Student: What is the target, and where is its site?

Tutor: It is a DUF4198 domain-containing protein from the Vibrio harveyi group, possibly just one domain of it. The site spans several strands and nearby loops. Every structure and every statement about binding here comes from computation, not from experiment.

Student: The target sequence is: MIVLVEVFRDGQWQEANPQIGEMVRSTYSSGHVVEAAYMPSSEVPDALYPITLTQVDGAHSVNESLTRISATQGATIVLSGTVPIPDKAFITPIESINIATGGRTTLYKETQVINGVFQIELTLPAGKYRVTQELMNSELPKPFFSLEPIDIYITI

The starting binder, a 65-residue minibinder, is: NRVSKEEFERILAELKELAKGLSEEQIKLIEAISRDVWENSTKENFLSLAEHQRRAIKKRLEAQQ

Each design edits the best binder so far, which we call the reference. What happens with Ile33 to Phe and Val37 to Met, both in helix 2?

Tutor: The modelled interface deteriorates. Both side chains grow while staying hydrophobic, but neither this design nor the start has a reliable placement on the target, so contacts cannot explain the result.

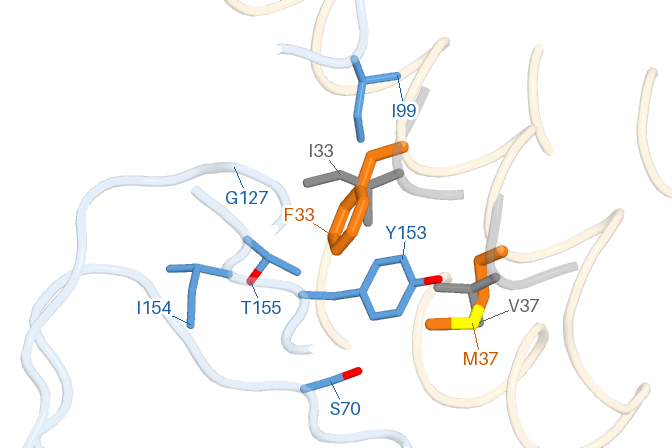
Ile33 to Phe and Val37 to Met near target Ser70, Tyr153 and Thr155, with old side chains gray, new ones orange and target residues blue. In every panel, a dashed line is a polar contact in that particular model; some don't hold up in repeat predictions, and the text doesn't count them.

Student: What about Leu29 to Glu and Ile33 to Phe in helix 2, with Leu49 to Phe in helix 3?

Tutor: That is expected to reduce affinity. With an added charge and two aromatic rings, the binder still has no settled position, and no single edit can be blamed.

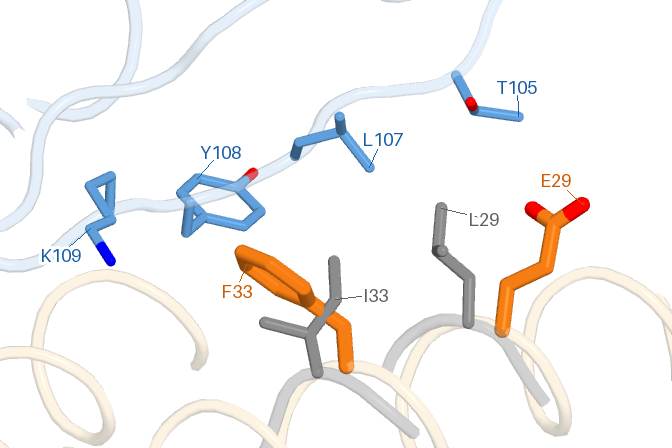
Ile33 to Phe and Leu29 to Glu near target Leu107, Tyr108 and Lys109, with the old binder laid onto the new pose.

Student: And Asn40 to Asp, in helix 2?

Tutor: The modelled interface is essentially unchanged. An amide becomes an acid of similar size, and the docking remains uncertain.

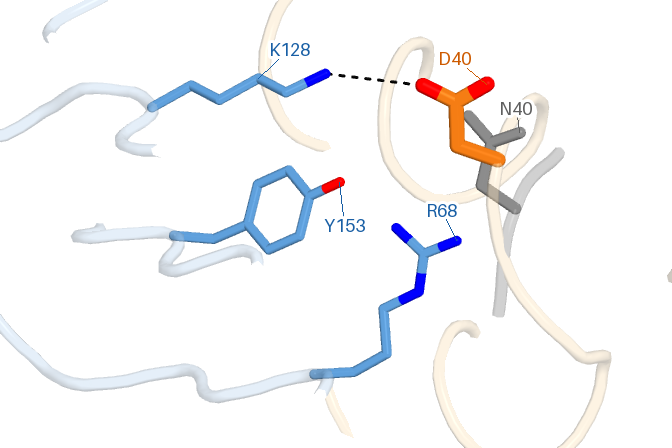
Asn40 to Asp with target Arg68, Lys128 and Tyr153.

Student: How does Leu49 to Gln fare?

Tutor: Predicted affinity stays about level. Making this helix 3 position polar gives the binder no dependable placement.

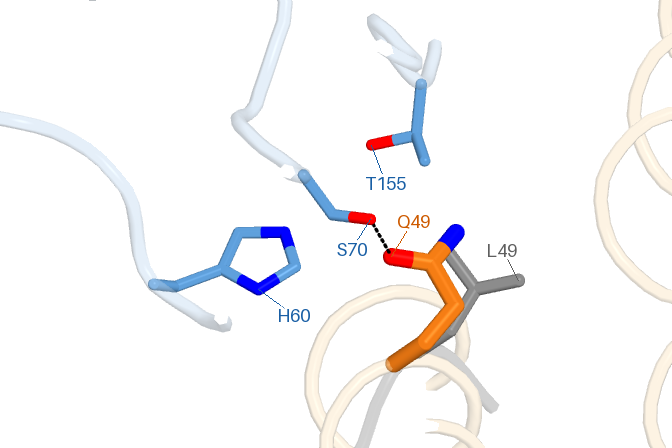
Leu49 to Gln with target His60, Ser70 and Thr155.

Student: And Leu49 to Trp?

Tutor: Here the modelled interface deteriorates. The large ring leaves the docking unresolved too, so there are no trustworthy contacts to interpret. The start remains the reference.

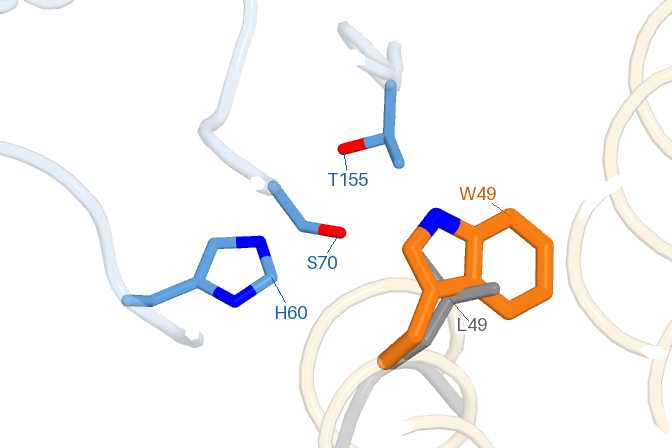
Leu49 to Trp with target His60, Ser70 and Thr155.

Student: What does Ile33 to Asp do?

Tutor: The modelled interface improves greatly, and this becomes the reference. The binder now takes a well-defined position, where Asp33 hydrogen-bonds to target Ser70 and rests against target Tyr153 and Thr155. A short carboxylate plausibly suits these hydroxyl-bearing neighbours, since it can accept hydrogen bonds that the side chains of Ile and Phe cannot.

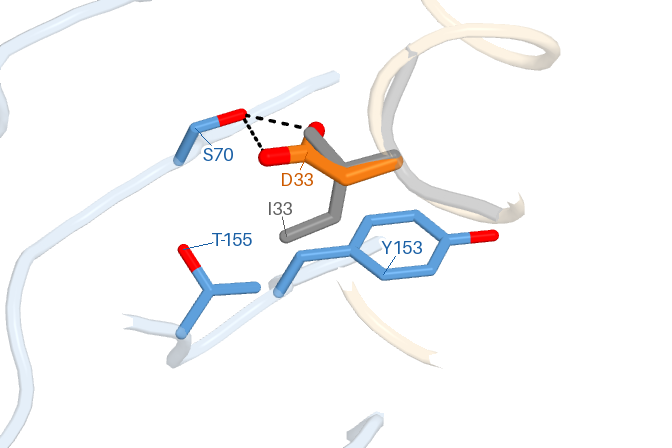
Ile33 to Asp with target Ser70, Tyr153 and Thr155, the old binder laid onto the new pose.

Student: With Asp33 in place, what about Thr42 to Ser?

Tutor: No real change in affinity is expected, and Thr42 stays. Neither side chain makes lasting contact with the target from this binder loop, which may be why losing a methyl group matters little.

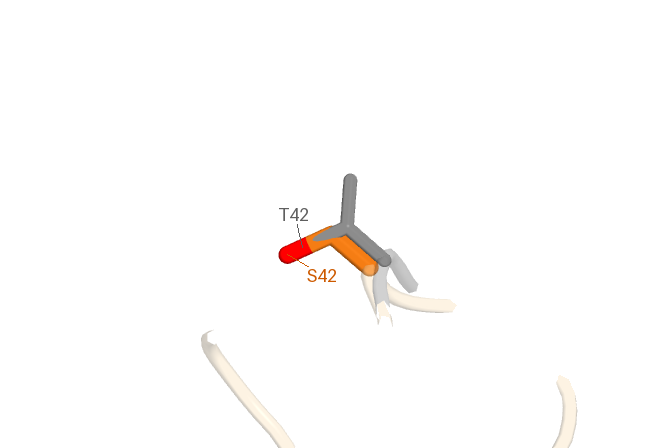
Thr42 to Ser, with no target residue close enough to draw.

Student: Suppose we combine Leu22 to Met, Leu29 to Arg and Ala56 to Met.

Tutor: The modelled interface deteriorates sharply. In the reference, Leu29 lies against target Ala126, Gly127 and Thr155. Ala56 in helix 3 meets target Ile156, which the binder's loop residue Leu22 just brushes. After the edits, the docking becomes uncertain. A long, charged Arg may fit poorly where Leu sat, but either Met could contribute.

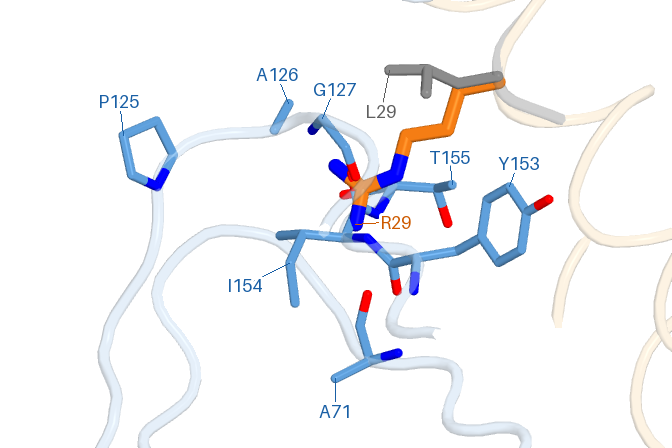
Leu29 to Arg near target Ala126, Gly127 and Thr155, with the variant laid onto the earlier pose.

Student: What of Glu25 to Arg, Leu49 to Asn and Ile57 to Lys?

Tutor: Together they are expected to reduce affinity greatly. Beforehand, Glu25 in helix 2 grazes target Ile99, Leu49 skims target His60, Ser61 and Ser70, and Ile57 in helix 3 sits against target Ile156. Afterwards, no placement is reliable. Putting charged Lys into a hydrophobic contact is one possible cause, though it is not isolated.

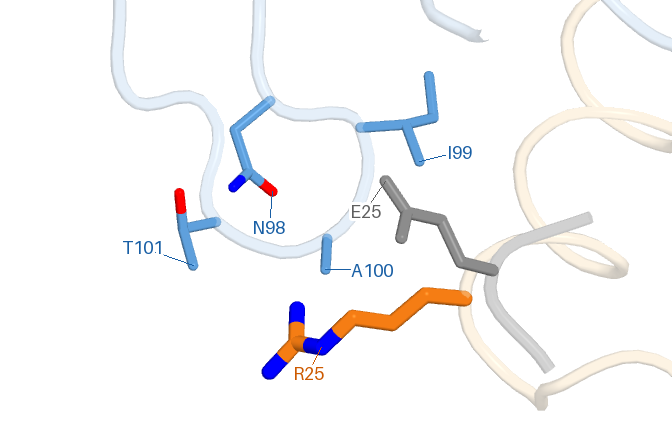
Glu25 to Arg near target Ile99 and Ala100, with the variant laid onto the earlier pose.

Student: And Ala56 to Tyr alone?

Tutor: A large deterioration of the modelled interface follows. The small Ala fits against target Ile156, whereas with Tyr the binder loses its defined position. That suggests little room here, consistent with the design containing Met56.

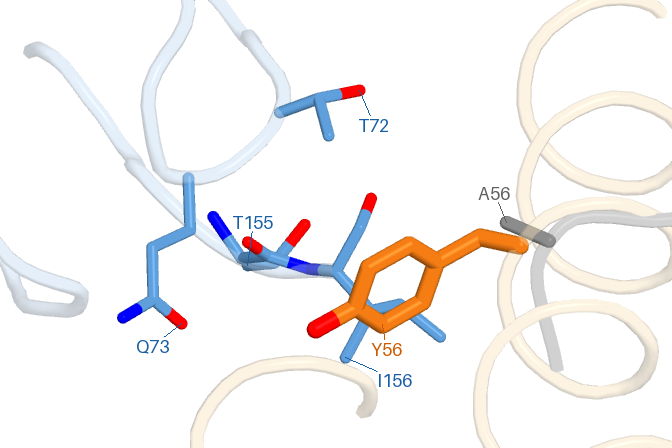
Ala56 to Tyr near target Thr72, Gln73 and Ile156, with the variant laid onto the earlier pose.

Student: What happens with Gln26 to Asp, in helix 2?

Tutor: It is expected to enhance affinity, and Asp26 joins Asp33 in the reference. Both the old and new side chains make only glancing contact with target Ile156, so the contacts do not explain the gain.

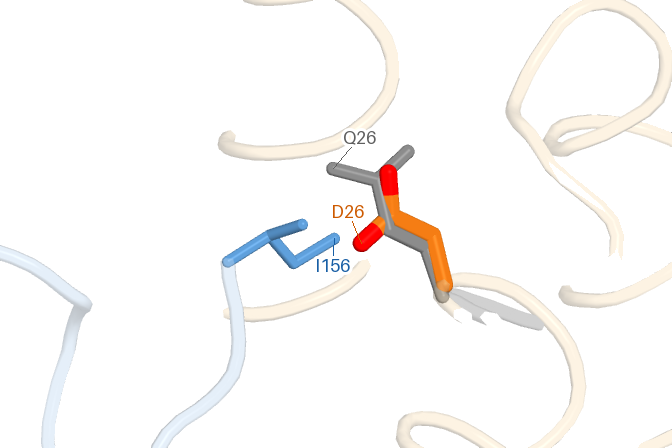
Gln26 to Asp with target Ile156.

Student: How about the binder's Arg60 to Met, in helix 3?

Tutor: The modelled interface deteriorates severely. Arg60 leans on target Ile156, and with Met the docking is no longer dependable. Met might seem a natural partner for Ile, but a flexible hydrophobic chain apparently does not replace what Arg supplies.

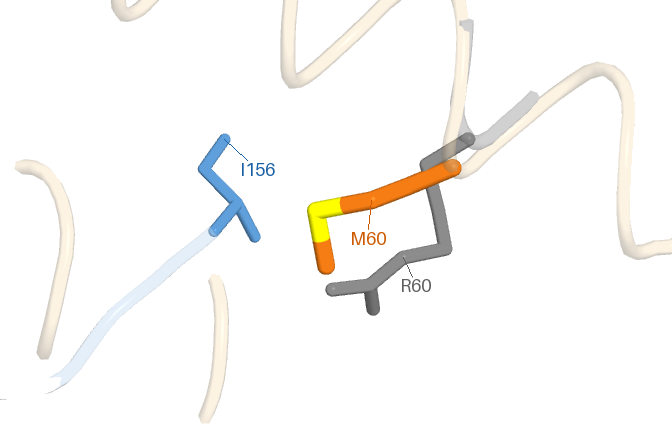
Arg60 to Met beside target Ile156, with the variant laid onto the earlier pose.

Student: And Ile30 to Leu with Arg60 to Asp?

Tutor: This pair is expected to reduce affinity steeply. Ile30 in helix 2 and Arg60 both contact target Ile156 in the reference, while the variant has no clear placement. Asp may be too short to reach, or Leu's different branching may spoil the fit.

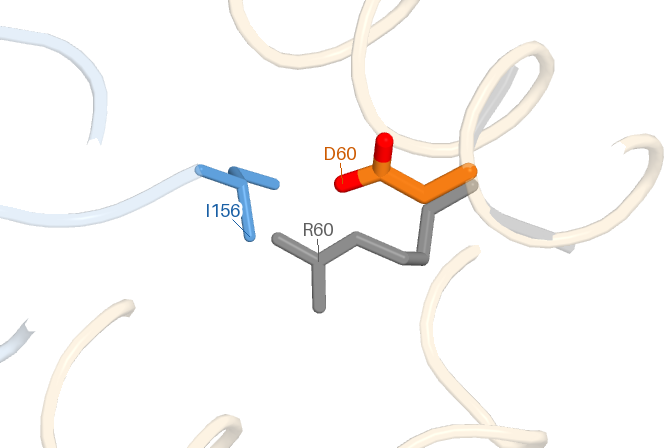
Arg60 to Asp beside target Ile156, with the variant laid onto the earlier pose.

Student: What about Asp26 to Ser and Asp33 to Asn?

Tutor: The modelled interface deteriorates greatly. In the current reference, Asp26 only brushes target Ile156. Asp33 keeps its contacts with target Ser70, Tyr153 and Thr155, and also has a salt bridge and a backbone hydrogen bond with target Arg68. The variant cannot be placed with confidence. Asn has nearly Asp's shape but no charge, so losing the salt bridge is a plausible cause, although Ser26 also removes an edit that had helped.

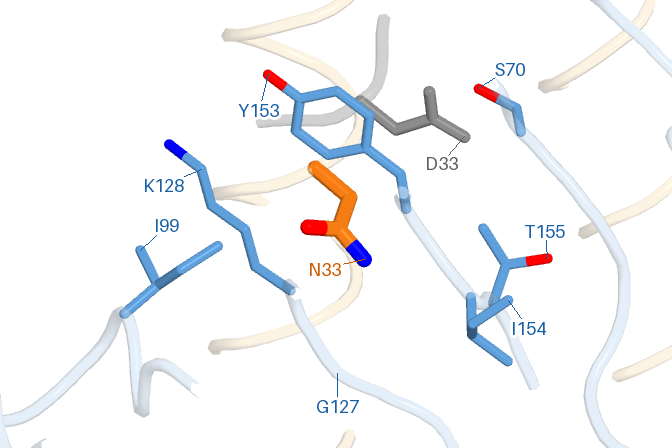
Asp33 to Asn with target Ser70, Tyr153 and Thr155.

Student: What comes of Asp36 to Ala and Val37 to Thr, in helix 2?

Tutor: They are expected to reduce affinity by a wide margin. Asp36 lies against target Arg68 and Tyr153, forming a salt bridge with the first and a hydrogen bond with the second, and Val37 also touches that arginine. With the edits, the docking becomes unreliable. Ala removes a possible repulsion from nearby target Asp151, but the lost polar bonds probably matter more. Making position 37 polar may also cost something.

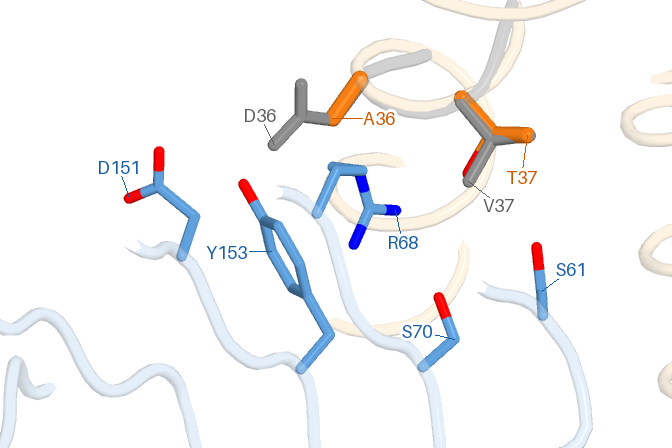
Asp36 to Ala and Val37 to Thr near target Arg68, Asp151 and Tyr153, with the variant laid onto the earlier pose.

Student: And Val37 to Ile with Arg60 to Tyr?

Tutor: The modelled interface improves, and both edits enter the reference. Ile37 keeps the contact with target Arg68, and Tyr60 the one with target Ile156. Elsewhere, binder Lys28 now meets target Ile99, and binder Gln53 hydrogen-bonds to target Thr155. Binder Leu29 and Asp33 lose their packing with that threonine, as binder Ala32 does with target Ile99.

This suggests a small shift in how the binder sits. Tyr, like Arg but unlike Met or Asp, offers a long reach with a flat, partly polar end, which may suit position 60. Still, neither edit can be credited alone.

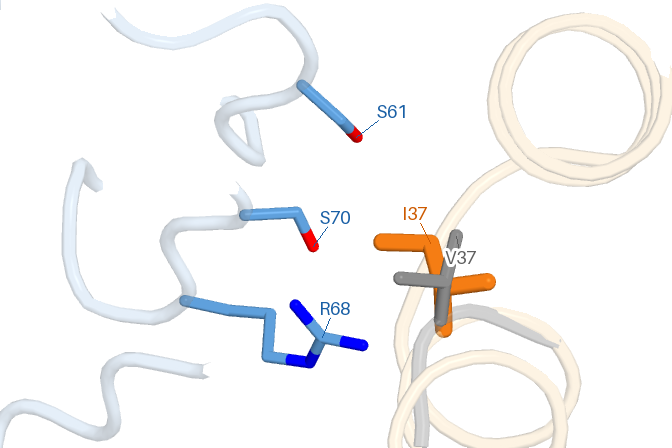
Val37 to Ile with target Ser61, Arg68 and Ser70.

Student: What about Leu29 to Ile, Ile30 to Ala and Ala56 to Met?

Tutor: With these, the modelled interface deteriorates sharply. In the reference, Leu29 fits against target Ile99, Ala126 and Gly127, while Ile30 contacts target Ile156 and Ala56 grazes it. The variant has no settled position. Altered branching at 29, lost bulk at 30 and crowding at 56 could each contribute.

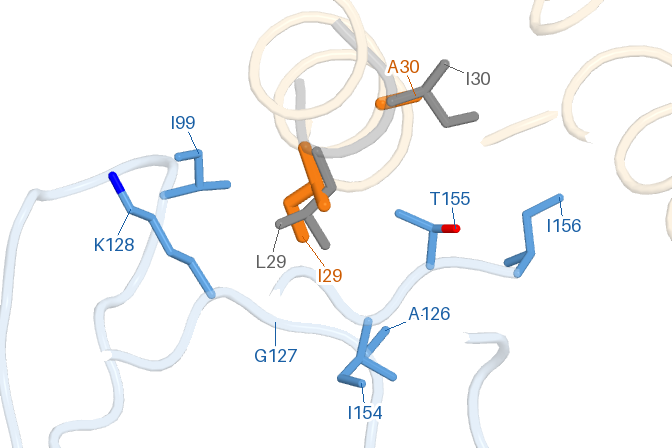
Leu29 to Ile and Ile30 to Ala near target Ile99, Ala126, Gly127 and Ile156, with the variant laid onto the earlier pose.

Student: And Lys28 to Leu, Asn40 to His and Gln53 to His?

Tutor: They are expected to enhance affinity, and all are carried forward. In helix 2, Leu28 reaches target Ala100 as well as the Ile99 that Lys touched, a plausible match for a nonpolar loop patch. Asn40 only skimmed target Asn63, whereas His40 lies against target Arg68 and hydrogen-bonds to it. In helix 3, His53 trades Gln's hydrogen bond to target Thr155 for packing against it. Binder Leu29 also gains contact with target Lys128, and binder Ile30 with target Thr155. The gain belongs to the edits as a group.

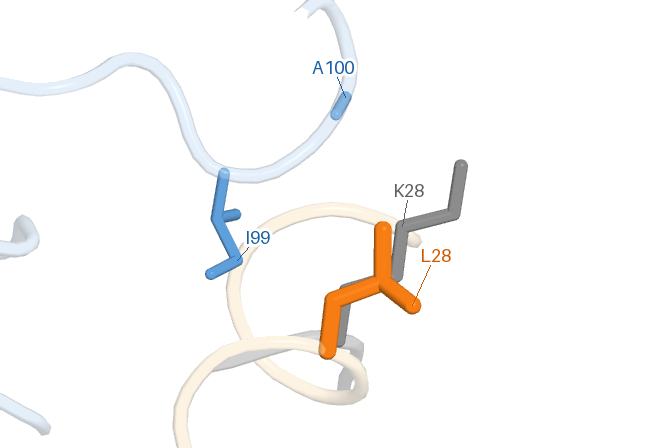
Lys28 to Leu with target Ile99 and Ala100.

Student: Which design is best overall?

Tutor: This last one, whose modelled interface is confidently placed and greatly improved over the start. It carries Gln26 to Asp, Lys28 to Leu, Ile33 to Asp, Val37 to Ile, Asn40 to His, Gln53 to His and Arg60 to Tyr.

Its sequence is: NRVSKEEFERILAELKELAKGLSEEDILLIEADSRDIWEHSTKENFLSLAEHHRRAIKKYLEAQQ

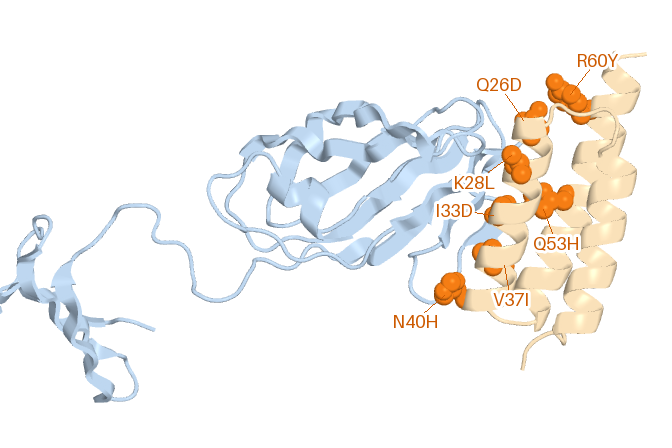
The whole final complex, with the target pale blue, the binder pale orange and side chains that differ from the start as orange spheres.

Student: So what does this target want from a binder?

Tutor: The predictions favor a polar centre on helix 2. Asp33, facing target Ser70 and Tyr153, has the clearest support from a single edit. Asp36 engages target Arg68 and Tyr153, and His40 also bonds to that arginine.

Beside this centre, they favor nonpolar side chains: Leu28 and Leu29 against the target loop at Ile99, Ile30 against target Thr155, and Leu22 against target Ile156. The rings of His53 and Tyr60 meet those last two target residues, respectively. Further hydrogen bonds join binder Ser41 to target Glu64, binder Asn45 to target Ser61 and the Val62 backbone, and binder His52 to target His60, though no edit tests them. Asp26 and Ile37 are worth keeping, even without a clear contact in the final model.

The predictions argue against a hydrophobic residue at binder position 33, bulk at 56 and Met at 60. Less certainly, because those edits come in combinations, they also disfavor removing the acids at 33 and 36, replacing Leu29 or Ile30, and putting Lys at 57 or Asp at 60.